The binding site considered here, on an exonuclease from the Asgard group, poses a problem of mixed chemistry. A strand offers backbone hydrogen bonds and hydrophobic side chains, while the helices beside it carry polar, basic and acidic groups. A binder must cover the nonpolar surface without burying those groups unpaired. The binder is an 89-residue miniprotein, and all its structures and outcomes are computed, so every effect on binding is a prediction rather than a measurement.

Target sequence: MNNGKIIVQLHNFSGINTCREFVKIALGLGAREIVFSKAAGTGATAGVPIAQKLAHSKKANVLYLQEIEDAIELISPDYVYLFIKRPFSKEVFNPEEIINSYKEDKTILLIFGGAEPGITKRELEYGIPVYFNKVNELGCLGEVTLALYQLRNLIEDD

Starting binder sequence: MKLELEKGGDKLIIYDSKDPDEIIELQGLKHNGDNLAYVAFASNGEIKESALLNLKRDRKLLERVIKRAFKDFGEPELFEEFMKKVREL

In the starting model, the binder's fourth strand lies along the target strand bearing Y64, its second helix meets target L63, D70, E73 and L74, and its loops reach target H56 and K59. Each trial is compared with the parent sequence, meaning the best design up to that point.

## Trial 1: D34N

D34N is predicted to impair binding. The binder's loop aspartate rests against target H56, whereas the asparagine only grazes target K59. Elsewhere, the backbone of binder S50 loses its hydrogen bond to target Q52. Since the two side chains are similar in size, the negative charge may help position this loop near a basic patch.

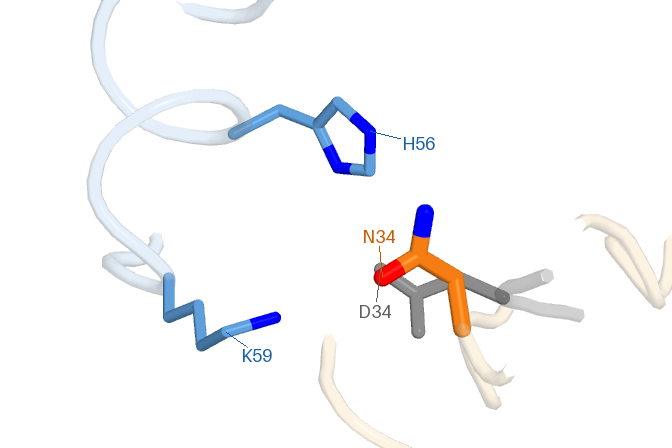
D34N beside target H56 and K59, with the old side chain in gray, the new one in orange and target residues in blue. These views use one predicted model apiece and draw its polar contacts as dashes; the text goes by what most predictions agree on, which may be fewer bonds.

## Trial 2: A51G/R57M

With A51G/R57M, predicted binding is weaker. Binder R57 lies against target K59 and hydrogen-bonds to its backbone; methionine cannot donate that bond and settles against target R32 and E33. Strand position 51 makes little contact either way, although glycine could loosen the strand. The two effects cannot be separated.

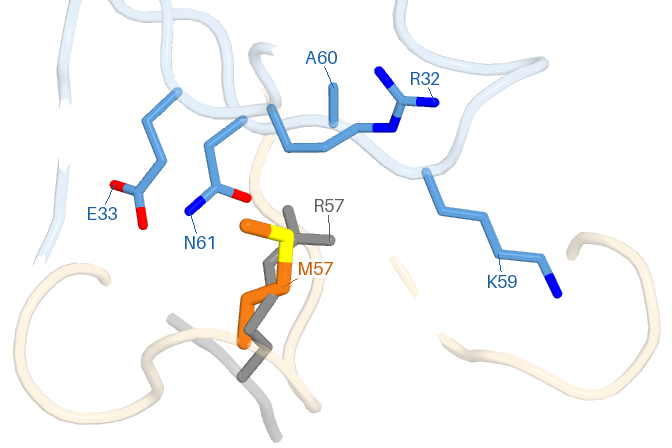
R57M with target R32, E33, K59, A60 and N61, the old binder superimposed on the new pose.

## Trial 3: L61I

L61I leaves predicted binding essentially unchanged, and the parent sequence is kept. Both residues contact target L63 from the binder's second helix, suggesting that this hydrophobic contact tolerates either branching pattern.

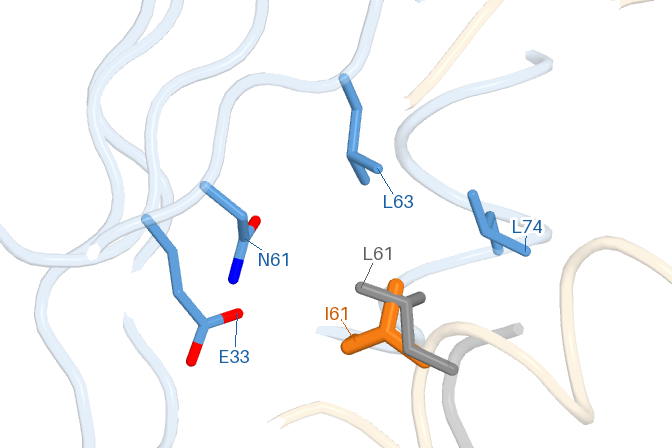
L61I among target E33, N61, L63 and L74.

## Trial 4: L52R/L61I

L52R/L61I is predicted to destabilize the complex severely. The binder can no longer be placed reliably, so its new contacts are unknown. Because L61I is tolerated alone, suspicion falls on L52R. The strand leucine sits against target Q52, and a long cation may fit poorly there, close to target K53 and H56.

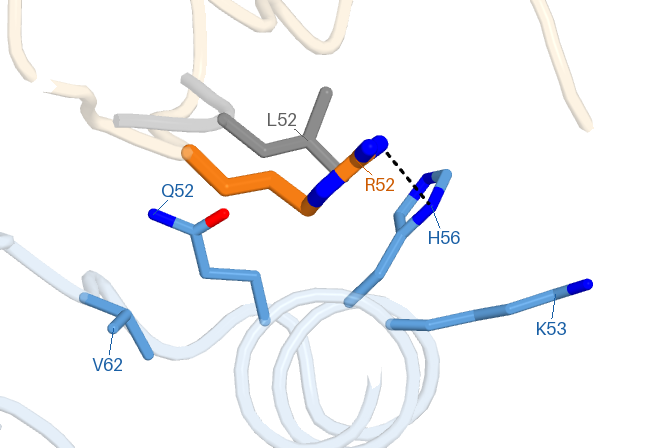
L52R near target Q52, K53, H56 and V62.

## Trial 5: E49H

Predicted binding is weaker for E49H. Binder E49, on the fourth strand, contacts target L65 but brings its negative charge near target D70. Histidine removes that repulsion, keeps the contact and also reaches target Q66. These contacts do not explain the loss, but removing the charge is evidently not sufficient.

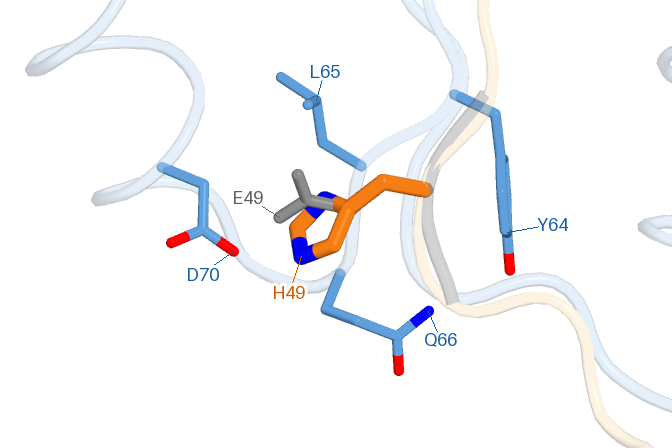
E49H alongside target Y64, L65, Q66 and D70.

## Trial 6: H31Y

H31Y is predicted to impair binding. Like the histidine, the tyrosine leans on target H56 from a binder loop. Binder R57 trades its close contact with target K59 for a salt bridge to target E33, and the backbone of binder S50 releases target Q52. The larger ring may shift the binder at a cost that the new contacts do not repay.

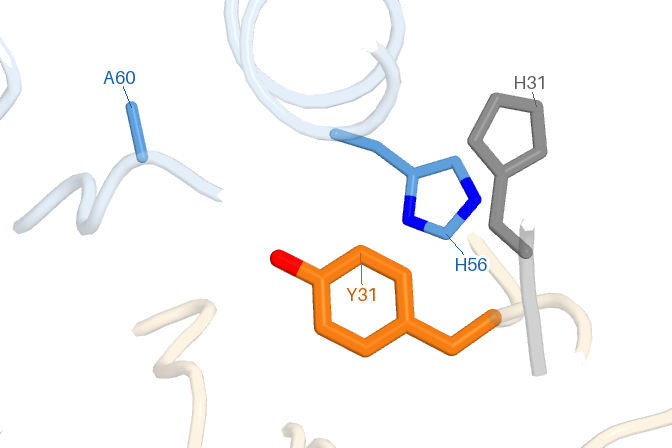
H31Y near target H56 and A60, with the old binder overlaid on the new pose.

## Trial 7: S50W/R64Y

Predicted binding is far weaker with S50W/R64Y, and no dependable binding arrangement emerges. In the parent sequence, S50 pairs backbone to backbone with target Y64 and hydrogen-bonds to target Q52 through both backbone and side chain. Binder R64, on the second helix, bonds to the backbone of target L74. Tryptophan removes the serine hydroxyl and plausibly crowds the paired strands, though either change could contribute.

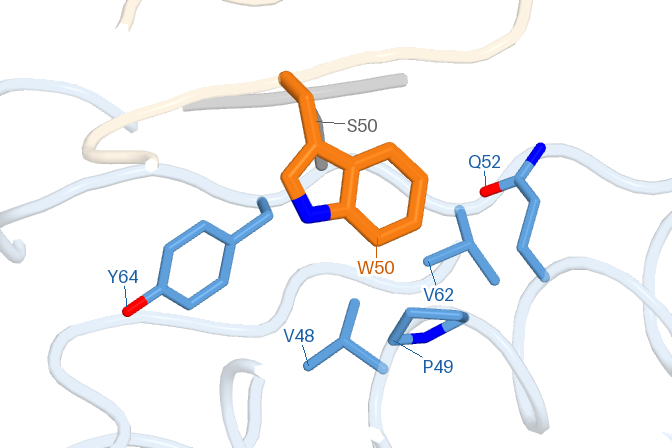
S50W amid target V48, P49, Q52, V62 and Y64.

## Trial 8: K48N/R64Y

K48N/R64Y is predicted to destabilize the complex. On the binder strand, N48 still touches target Q66 but lacks the backbone hydrogen bond made by K48. The new tyrosine likewise touches target L74 without arginine's bond to its backbone. Either loss may matter. The binder stays docked despite R64Y, which points to S50W as the main problem in the preceding trial.

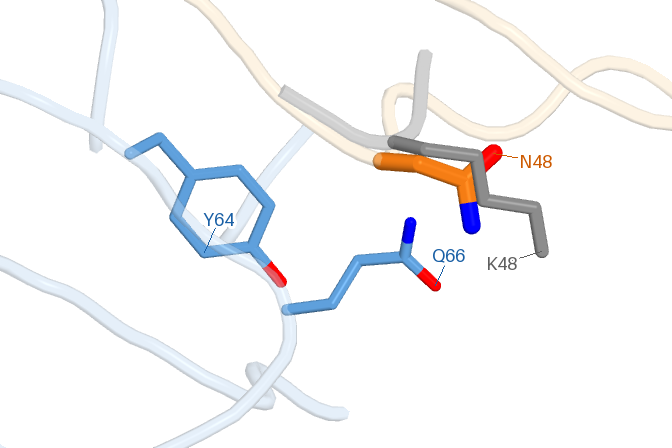
K48N next to target Y64 and Q66.

## Trial 9: L52A

L52A gives weaker predicted binding. Alanine stays against target Q52 and gains a backbone pairing with target V62, but binder S50 loses its backbone bond to target Q52, and binder K48 and R57 loosen their contacts. A methyl group probably fills this space too poorly to preserve the surrounding geometry.

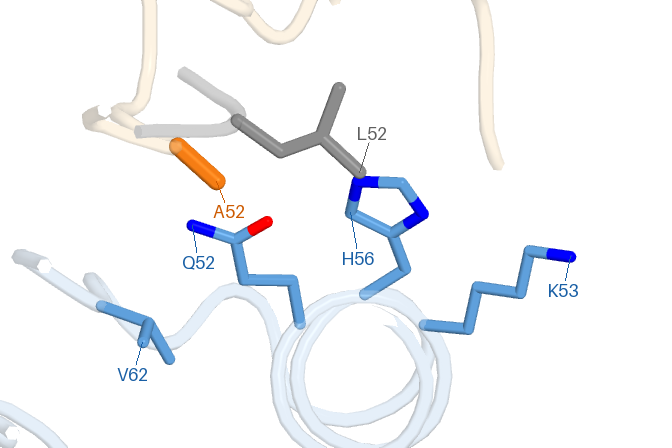
L52A with target Q52, K53, H56 and V62.

## Trial 10: D58L

D58L is predicted to impair binding greatly, leaving the binder's position uncertain. The loop aspartate only brushes target N61 in the parent sequence, so direct contact hardly accounts for this. It does hydrogen-bond to that residue in the D34N and L61I models, and it may also shape the turn into the binder's second helix. Leucine offers no polar group for either role.

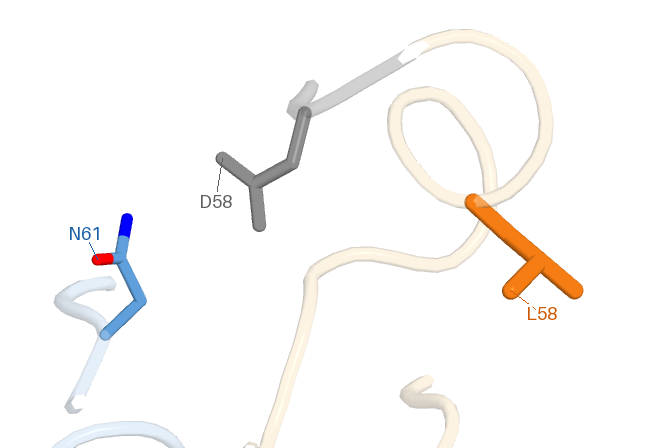
D58L beside target N61, with the variant superimposed on the earlier design's pose.

## Trial 11: L36S/E49I

L36S/E49I is predicted to improve binding and becomes the parent sequence. Isoleucine keeps the contact with target L65 without placing a like charge near target D70. Unlike histidine, it is nonpolar and β-branched, which should suit a strand facing leucine. On the binder's third strand, serine gives up most of the contact that L36 made with target H56.

The interface also adjusts: binder L29 meets target K53, binder I47 meets target Y64, and binder D58 bonds to target N61, while binder K48, V65 and R68 give up some contact. Neither change is tested alone, so the gain belongs to the pair.

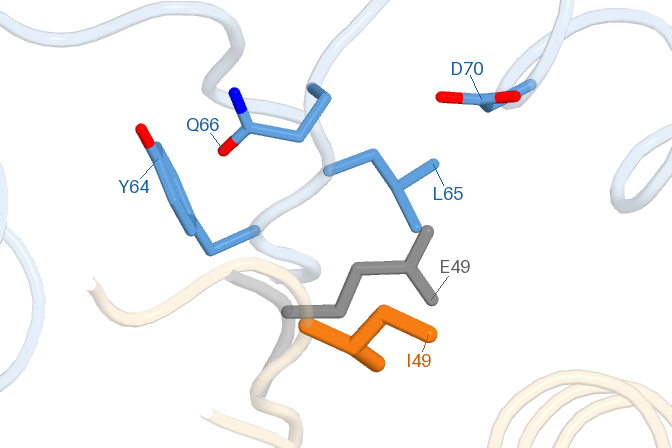
E49I alongside target Y64, L65, Q66 and D70.

## Trial 12: K71R

With K71R, predicted binding is stronger, and the change is carried forward. The lysine on the binder's second helix has no persistent partner, whereas arginine forms a salt bridge with target E73. Its longer reach and broad guanidinium group probably engage the carboxylate more readily. Binder L29 also gains contact with target P49, binder V65 with target L63, and the backbone of binder I47 bonds to target Q66.

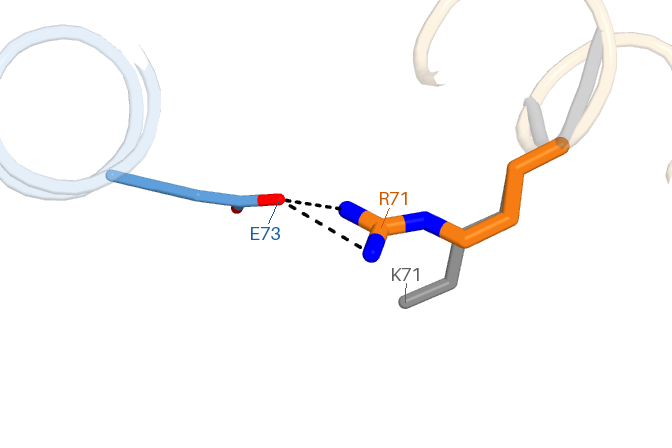
K71R with target E73.

## Trial 13: H31E/L52Y

H31E/L52Y is predicted to destabilize the complex. Binder H31 now lies against target K53, but glutamate finds no steady partner despite its complementary charge. Binder L52 spans target Q52 and H56, of which tyrosine retains only H56. Either loss could be responsible.

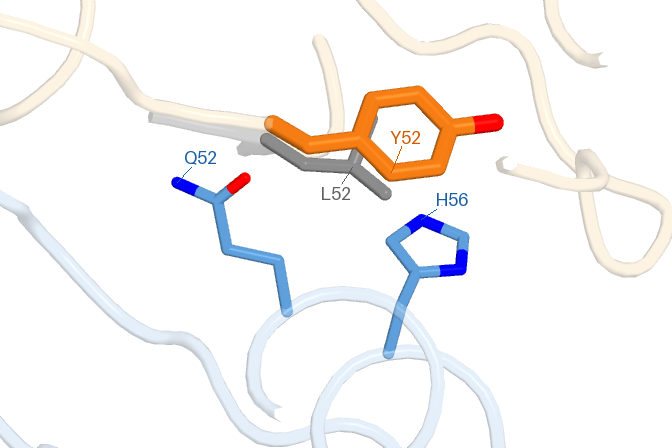
L52Y, from the double change, beside target Q52 and H56.

## Trial 14: L52Y

L52Y alone is predicted to impair binding, so H31E is not needed to explain the previous result. Tyrosine again touches target H56 but not Q52, and the backbone of binder S50 loses its bond to target Q52. A flat ring seems unable to reproduce leucine's fit across both residues.

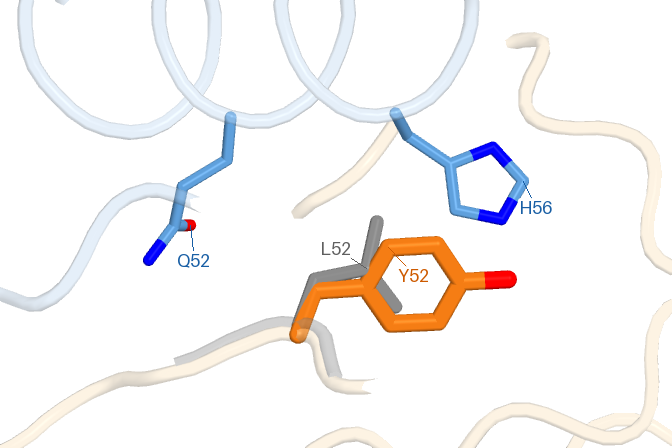
L52Y, as a single change, beside target Q52 and H56.

## Trial 15: L52K/D58E

Predicted binding is weaker with L52K/D58E. Lysine keeps the contact with target H56 and pairs its backbone with target V62, but leaves target Q52. Glutamate exchanges aspartate's hydrogen bond to target N61 for a salt bridge to target K5, which brings it near the like charge of target E33. Binder R57 also lets go of target K59. Neither change is isolated, though the result fits a preference for leucine at 52 and a short acid at 58.

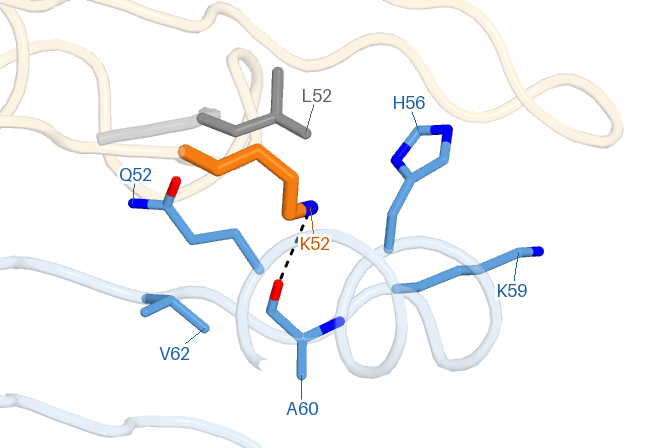
L52K with target Q52, H56, K59, A60 and V62.

## Trial 16: L29I

L29I has no clear effect on predicted binding and is not retained. The loop leucine touches target P49, while isoleucine makes no lasting contact. Binder I47 and V65 lose contacts too, suggesting that these interactions are not individually decisive.

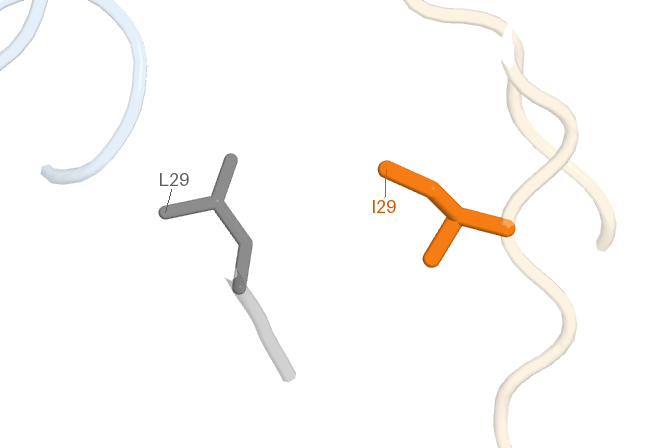
L29I with the old binder overlaid on the new pose and no target residue close enough to draw.

## Trial 17: V65R

V65R is predicted to impair binding sharply. Arginine preserves valine's contact with target L63 and adds a salt bridge to target E33. However, binder L53 leaves target N61, binder R57 loses its bond to the backbone of target K59, and binder R64 loses close contact with target L74. A long, charged side chain on this hydrophobic face of the helix probably displaces its neighbors.

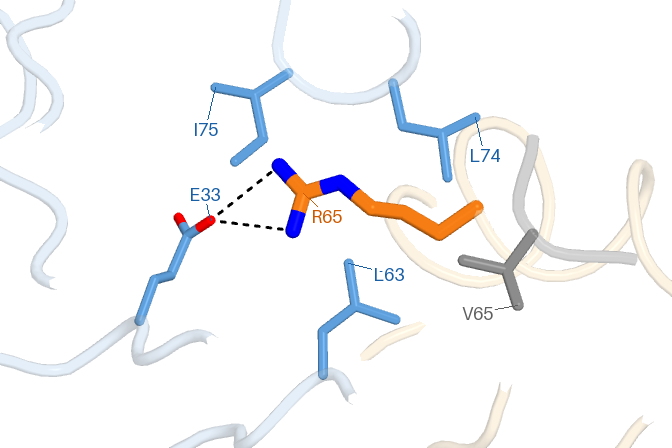
V65R among target E33, L63, L74 and I75.

## What the target asks of a binder

The best design overall carries L36S/E49I/K71R. It is predicted to bind more strongly than the starting sequence, and its interface is modeled with confidence.

Final binder sequence: MKLELEKGGDKLIIYDSKDPDEIIELQGLKHNGDNSAYVAFASNGEIKISALLNLKRDRKLLERVIKRAFRDFGEPELFEEFMKKVREL

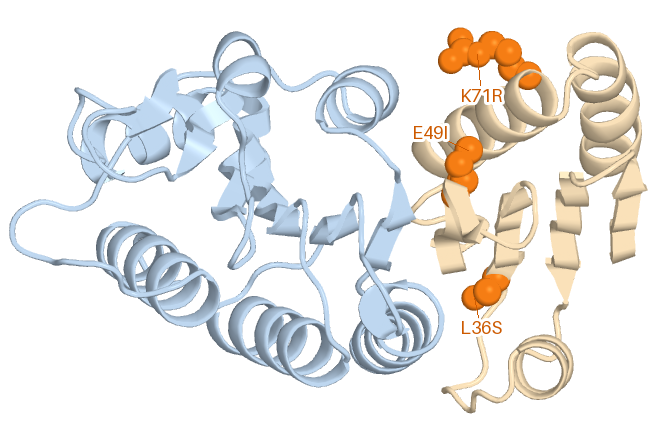
The final complex, with the target in pale blue, the binder in pale orange and side chains that differ from the start as orange spheres.

The predictions favor an interface built on binder strand residues 47 to 53. Position 50 appears to need a small polar side chain, with serine bonding to target Q52 as the backbone pairs with target Y64. Position 52 favors leucine across target Q52 and H56, since every design with a smaller, aromatic or basic replacement fares worse. Isoleucine at 49, facing target L65, is favored in combination with serine at 36.

On the binder's second helix, the models favor compact hydrophobic residues against target L63: leucine or isoleucine at 61 and valine at 65. Arginines suit the edge of this patch, with binder R64 bonding to the backbone of target L74, and binder R68 and R71 meeting the acidic surface at target D70 and E73. In the binder loops, the predictions favor keeping H31, D34, R57 and especially D58, which bonds to target N61.

They argue against bulk at binder position 50, a long cation at 52 or 65, and a hydrophobic residue at 58. A new salt bridge is favored when it adds to the existing interface, as at 71, and disfavored when it comes at the expense of neighboring contacts, as at 65.